Engineer: The target is an acylphosphatase from Gammaproteobacteria: MDEKLNSSNKPIIVRRFIVSGKVQGVFFRTSTREQALSRNLSGYAKNLHSGQVEVLAQGDPELIEELFQWLHLGPKLARVDSVIEVGAGCELELEGFKIF

The starting nanobody, numbered sequentially along its chain, is: DVQLQESGGGSVQAGGSLTLSCTASGLDFSSSVSGWYRQAPGKERELIATINYRGLINYKDSVQGRFIITRDNTGDNTKSTVTLQMNRLKPEDTAVYYCNTLEQPNYRITWGQGTRVTVSS

Analyst: All structures and binding changes here are computed predictions, not lab measurements.

Engineer: Do the mutations Thr50Lys + Tyr107Phe make the nanobody a better binder?

Analyst: No, a much worse one, by prediction. In CDR2, Thr50 grazes the target's Gln69 and His72. In CDR3, Tyr107 rests against target Gln35, Trp70 and Leu73 and hydrogen-bonds to the Gly74 backbone. The variant has no reliable pose, so crowding by the long, charged lysine is only a guess.

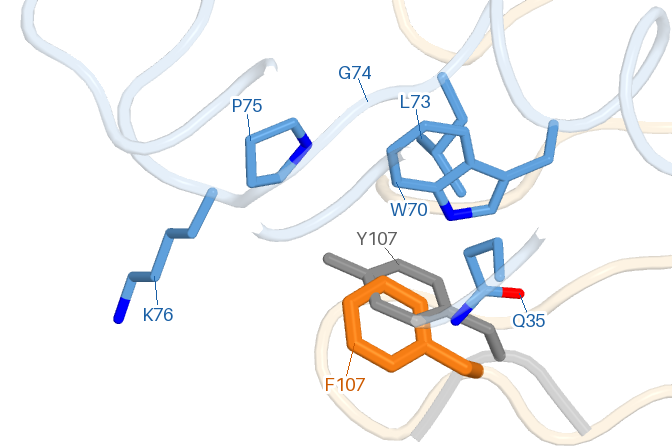
Tyr107Phe overlaid on the earlier pose near target Trp70, Leu73 and Gly74, with the old side chain gray, the new one orange and target residues blue. In every panel, a dashed line is a polar contact in that particular model; the discussion ignores those that don't recur across predictions.

Engineer: Does Ser31Ile + Asn100Val impair binding?

Analyst: Yes, predicted binding is badly impaired. Ser31 in CDR1 only brushes target Leu73, but Asn100 in CDR3 hydrogen-bonds to target Gln69. A valine side chain cannot make that bond, which may matter, though no dependable pose emerges.

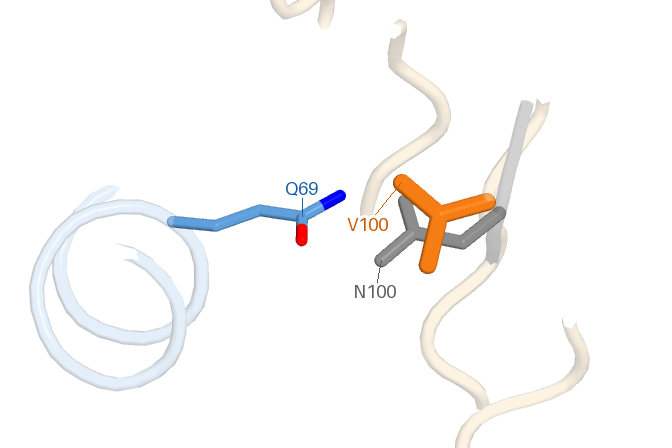
Asn100Val overlaid on the earlier pose beside target Gln69.

Engineer: Does the Tyr53Leu + Leu102Ile + Gln104Glu variant retain less affinity than the running best?

Analyst: Yes, it is expected to retain far less. Tyr53 in CDR2 leans on target Leu73, Leu102 on target Gln69 and Trp70, and Gln104 hydrogen-bonds to the target backbone at Gly74 and Pro75. Glutamate cannot donate to backbone carbonyls, a possible cause, but the variant's placement is uncertain.

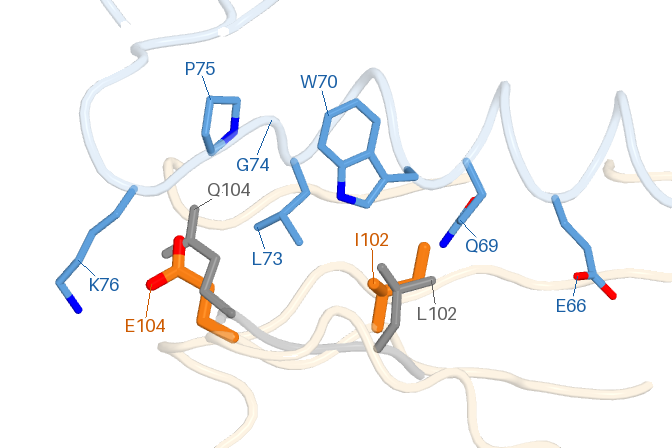
Gln104Glu and Leu102Ile near target Gln69, Trp70, Gly74 and Pro75.

Engineer: Good or bad for binding: Leu56Trp + Tyr107Asp?

Analyst: Very bad, the prediction says. Leu56 in CDR2 nestles against target His72, Val80, Asp81 and Ser82, where tryptophan may be too large. Aspartate at 107 swaps a ring for a charge beside the target's hydrophobic Trp70 and Leu73. No trustworthy pose is available to test either idea.

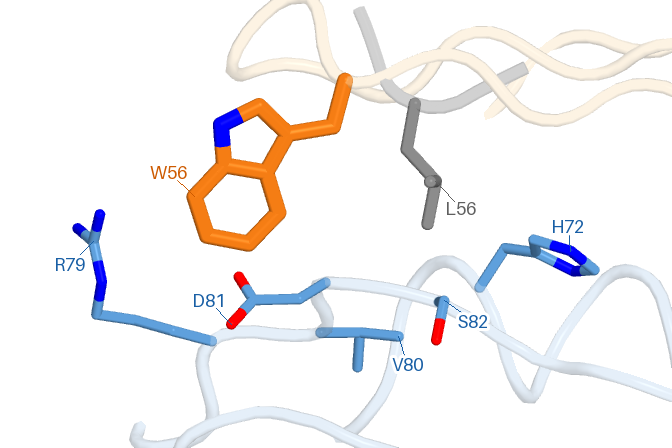
Leu56Trp near target His72, Val80, Asp81 and Ser82.

Engineer: Would Ser34Gly + Gln104Lys be a step backward?

Analyst: Yes, modelled binding worsens sharply. Position 34 in CDR1 skims target Gln69 either way, but Lys104 keeps none of glutamine's hold on the target loop around Gly74. The nanobody shifts, and its framework Tyr37 picks up target Glu65. Losing the loop anchor may contribute.

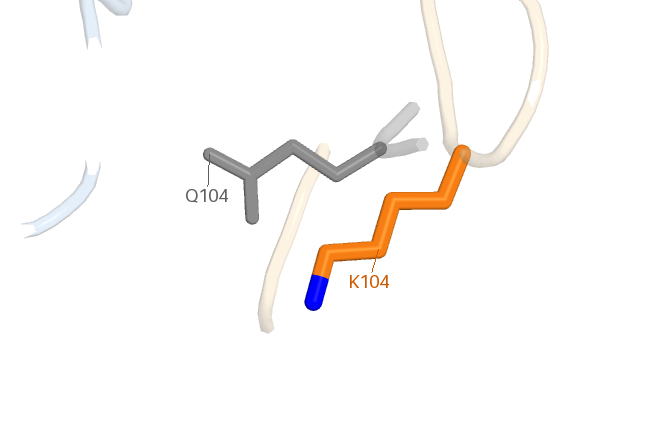
Gln104Lys with the old binder overlaid on the new pose and no target residue close enough to draw.

Engineer: Could Ser32Arg + Ile109Tyr cost the binder some grip?

Analyst: Yes, the predicted grip loosens greatly. Ser32 in CDR1 grazes target Leu73, and Ile109 in CDR3 sits against target Glu66. Neither larger replacement keeps a consistent contact, and the binder's Tyr107 loses its bond to target Gly74.

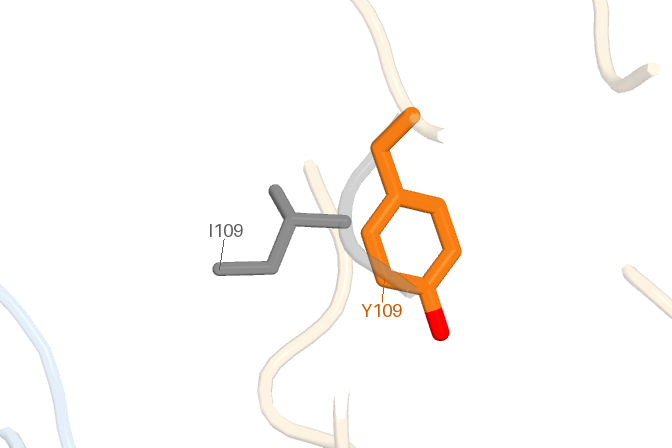
Ile109Tyr with the old binder overlaid on the new pose and no target residue near enough to show.

Engineer: Does Ser32Leu + Leu56Phe + Asn100Glu make a better binder?

Analyst: No, the computed result is far worse, with no credible pose. Ser32 has little contact to lose. Phenylalanine may fit poorly where Leu56 meets target His72 and Val80, and glutamate turns a neutral partner of target Gln69 into a charge facing an acidic helix.

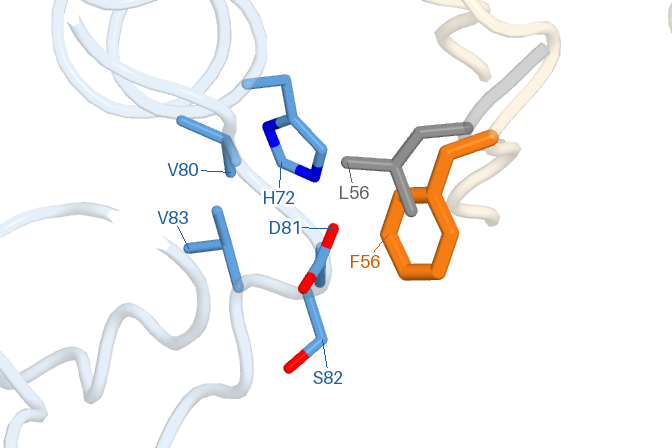
Leu56Phe overlaid on the earlier pose near target His72 and Val80.

Engineer: Does Tyr53Trp + Asn100Ser + Ile109Val impair binding?

Analyst: Yes, severely, by prediction. The ring beside target Leu73 grows, while the side chains meeting target Gln69 and Glu66 shrink and may fall short. The pose is too uncertain to tell.

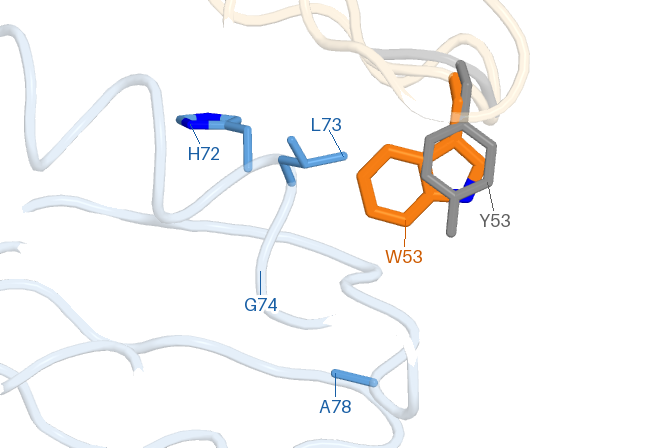
Tyr53Trp overlaid on the earlier pose near target His72 and Leu73.

Engineer: Does Ser32Val + Tyr107Phe retain less affinity than the running best?

Analyst: Yes, far less is predicted, again without a reliable pose. Valine adds a branch near target Leu73, and phenylalanine keeps the ring but drops the hydroxyl near target Gly74. Both losing Tyr107Phe variants carry another mutation, so the hydroxyl's importance is unproven.

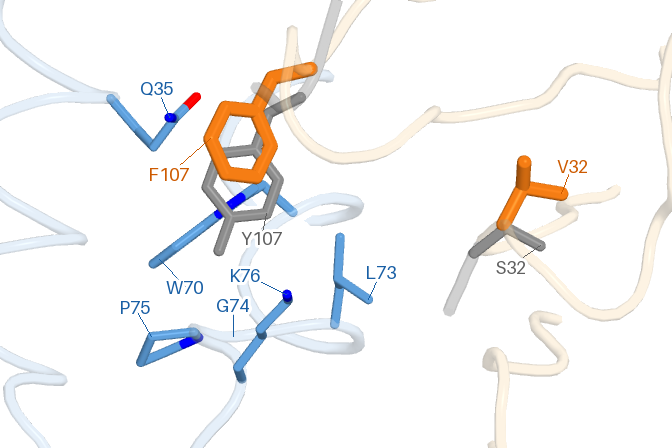
Tyr107Phe and Ser32Val near target Trp70, Leu73 and Gly74.

Engineer: Good or bad for binding: Ser32Arg + Ser34Thr + Gly35Ser?

Analyst: Very bad, as modelled. The binder's Ser35 gains a hydrogen bond to target Gln69, which glycine only skimmed, but positions 32 and 34 lose their faint contacts. The pose shifts, moving the binder's Val33 from target Gln69 to His72. A new bond need not improve the overall fit.

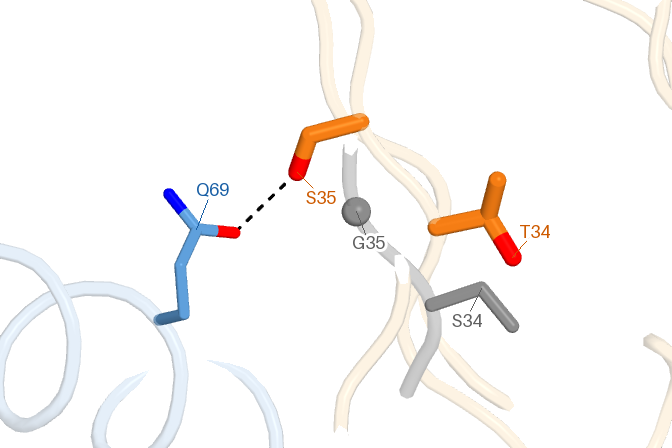
Gly35Ser and Ser34Thr beside target Gln69.

Engineer: Would Ser34Ile + Tyr53Phe + Leu56Gln be a step backward?

Analyst: No, the prediction is more like standing still. Ile34 still just brushes target Gln69, and Phe53 keeps the ring against target Leu73. Gln56 makes only light contacts where leucine sat snugly. In the shifted pose, the binder's Tyr37 bonds to target Glu65 and its Asn52 meets Leu73, perhaps compensating. The starting design remains the running best.

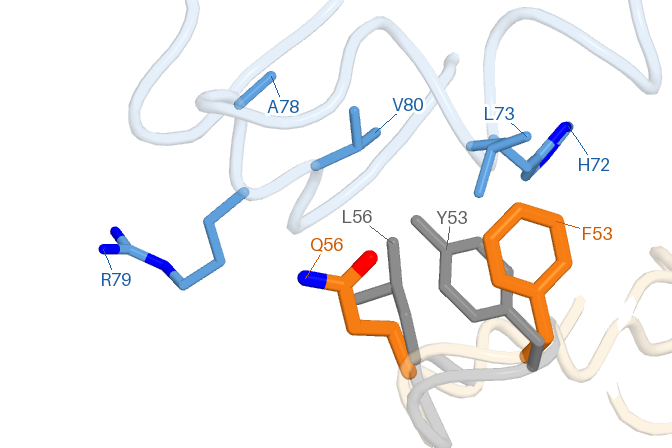
Leu56Gln and Tyr53Phe near target His72, Leu73 and Val80, with the old binder overlaid on the new pose.

Engineer: Could Ser32Trp + Val33Asn + Thr50Gln cost some grip?

Analyst: Yes, the expected grip is far looser, and no pose is dependable. Val33 lies against target Gln69 and Leu73, and polar asparagine plausibly suits that leucine poorly. The other mutations add bulk near the same helix.

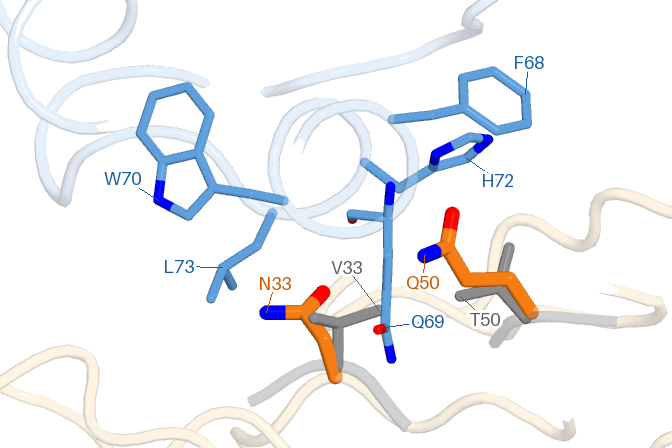
Val33Asn and Thr50Gln overlaid on the earlier pose near target Gln69, His72 and Leu73.

Engineer: Does Leu102Ile + Asn106Ser make a better binder?

Analyst: Yes, it is predicted to, and it becomes the running best. Ile102 keeps target Gln69 and Trp70 and also reaches Leu73, so its branching may suit this patch. Position 106 has no lasting contact either way, though it could influence CDR3's shape. The binder's Tyr107 loses its bond to target Gly74, so that bond appears dispensable.

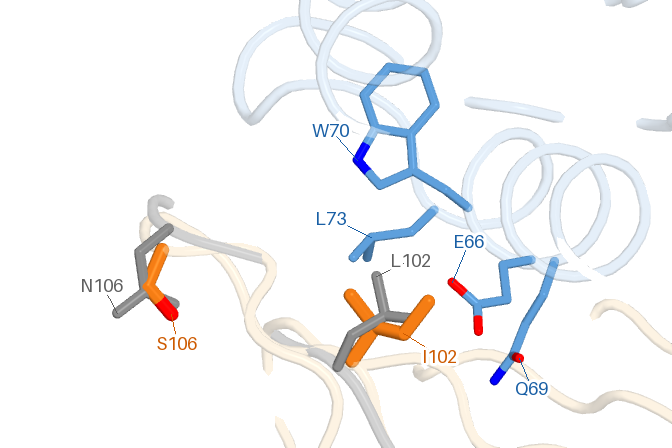
Leu102Ile and Asn106Ser with target Gln69, Trp70 and Leu73.

Engineer: Does adding Ser32Phe + Ser34His impair binding?

Analyst: No, predicted binding is left about intact. Like the serines, the rings only graze target Leu73 and Gln69, respectively. These positions can evidently take bulk without gaining from it, and the pair is not kept.

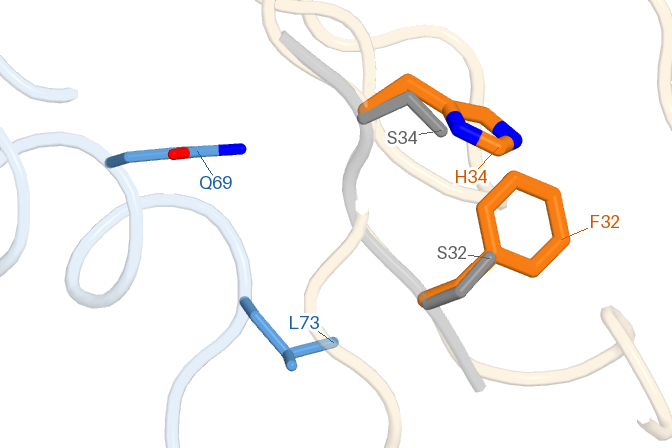
Ser32Phe and Ser34His near target Gln69 and Leu73.

Engineer: Does Ser34Asp + Gly35Ala + Arg54His retain less affinity than the running best?

Analyst: Yes, much less, by prediction. The binder's positions 34 and 35 lose their light touch on target Gln69, and Val33 trades Gln69 for His72. His54 in CDR2 rests on target Arg79 as arginine did, so the trouble may lie in CDR1.

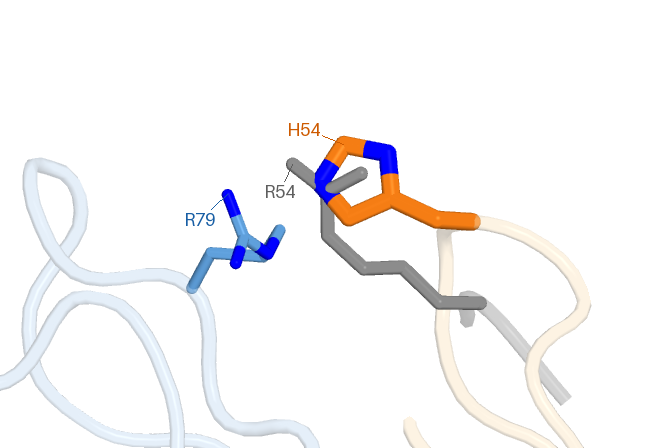
Arg54His beside target Arg79.

Engineer: Good or bad for binding: Asn58Ser + Gln104Arg + Arg108Lys?

Analyst: Good, in the prediction, and all three join the running best. Ser58 in CDR2 keeps target Phe68 and His72 and adds a hydrogen bond to His72. Arg104 retains the bonds to the target's Gly74 and Pro75 backbone and adds Leu73's, plausibly because its broad guanidinium group can feed several carbonyls. Position 108 stays off the target. No mutation can take sole credit.

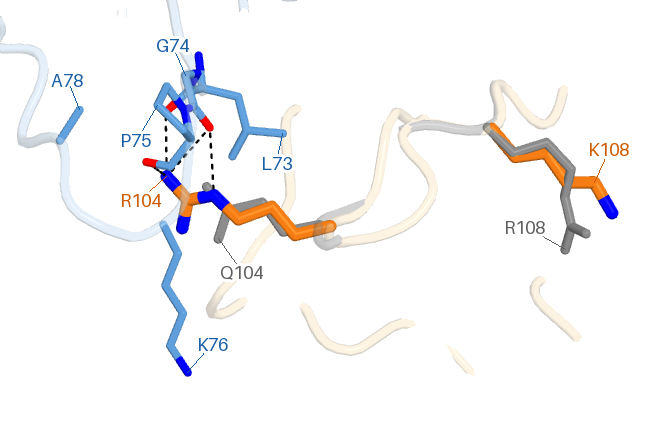
Gln104Arg and Arg108Lys with target Leu73, Gly74, Pro75 and Lys76.

Engineer: Would Asn52Thr + Tyr53Arg be a step backward?

Analyst: Yes, computed binding worsens greatly. Thr52 still touches target His72 but lacks asparagine's hydrogen bond to its backbone. Arg53 only skims target Leu73 and Ala78, where tyrosine sat firmly on Leu73. Either loss could matter.

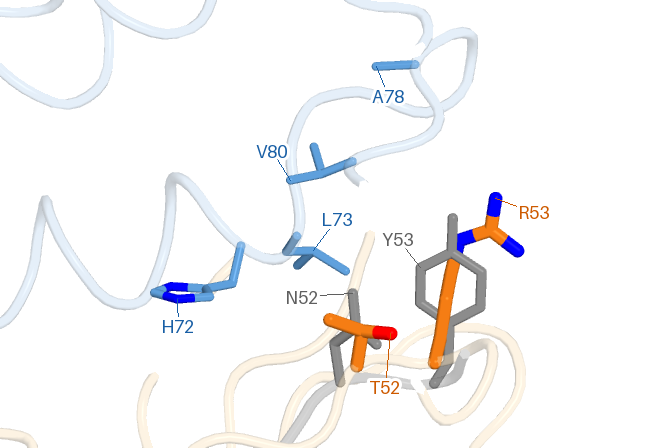
Asn52Thr and Tyr53Arg near target His72, Leu73 and Ala78.

Engineer: Could Tyr53Trp + Leu56Tyr cost some grip?

Analyst: Yes, the modelled grip loosens a great deal. Trp53 stays on target Leu73, but Tyr56 keeps only Asp81, giving up His72, Val80 and Ser82. The ring may not fit leucine's niche, and a new bond from the binder's Asn52 to the target's Val80 backbone does not rescue it.

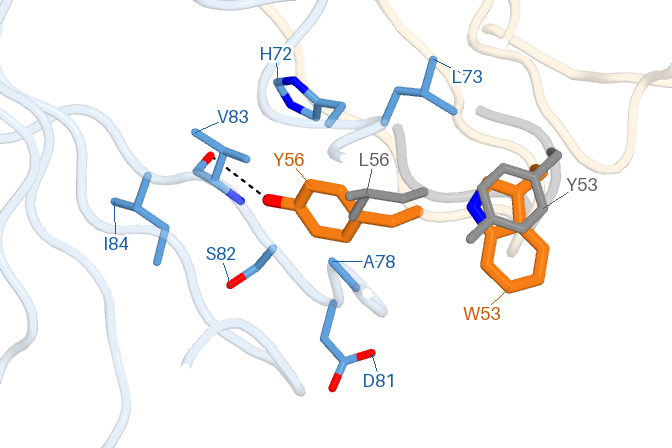
Leu56Tyr and Tyr53Trp near target His72, Leu73 and Asp81.

Engineer: Which design is best overall?

Analyst: The one carrying Asn58Ser + Leu102Ile + Gln104Arg + Asn106Ser + Arg108Lys, predicted with a confident interface to bind far better than the start: DVQLQESGGGSVQAGGSLTLSCTASGLDFSSSVSGWYRQAPGKERELIATINYRGLISYKDSVQGRFIITRDNTGDNTKSTVTLQMNRLKPEDTAVYYCNTIERPSYKITWGQGTRVTVSS

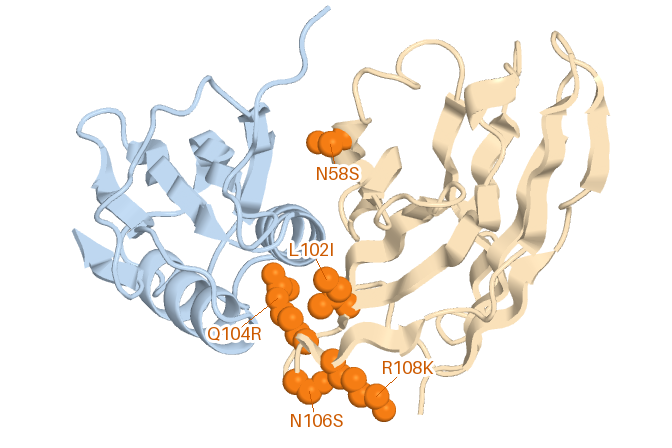
The final complex, with the target pale blue, the binder pale orange and side chains that differ from the start as orange spheres.

Engineer: What does this target want from a binder?

Analyst: The predictions favor close coverage of its helix from Glu65 to Leu73 and the loop beyond. Around target Gln69, Trp70 and Leu73, they favor compact hydrophobic side chains at binder positions 33 and 102, and rings such as Tyr53 and Tyr107.

They also favor well-placed hydrogen bonds: the binder's Tyr37 and Asn100 to target Gln69, Asn52 and Ser58 to His72, and Arg104 to the backbone from Leu73 to Pro75. Around these, the binder's Leu47 lies along the helix and Leu56 meets the neighboring strand, while Arg45, Arg54 and Lys60 form salt bridges with target Glu62, Asp81 and Glu65, respectively.

They disfavor variants with aromatics at binder position 56, lysine or glutamate at 104, or replacements for Asn100, and bulk at 32 and 34 brings no predicted gain. Every step combines mutations, so these single-position preferences remain inferences.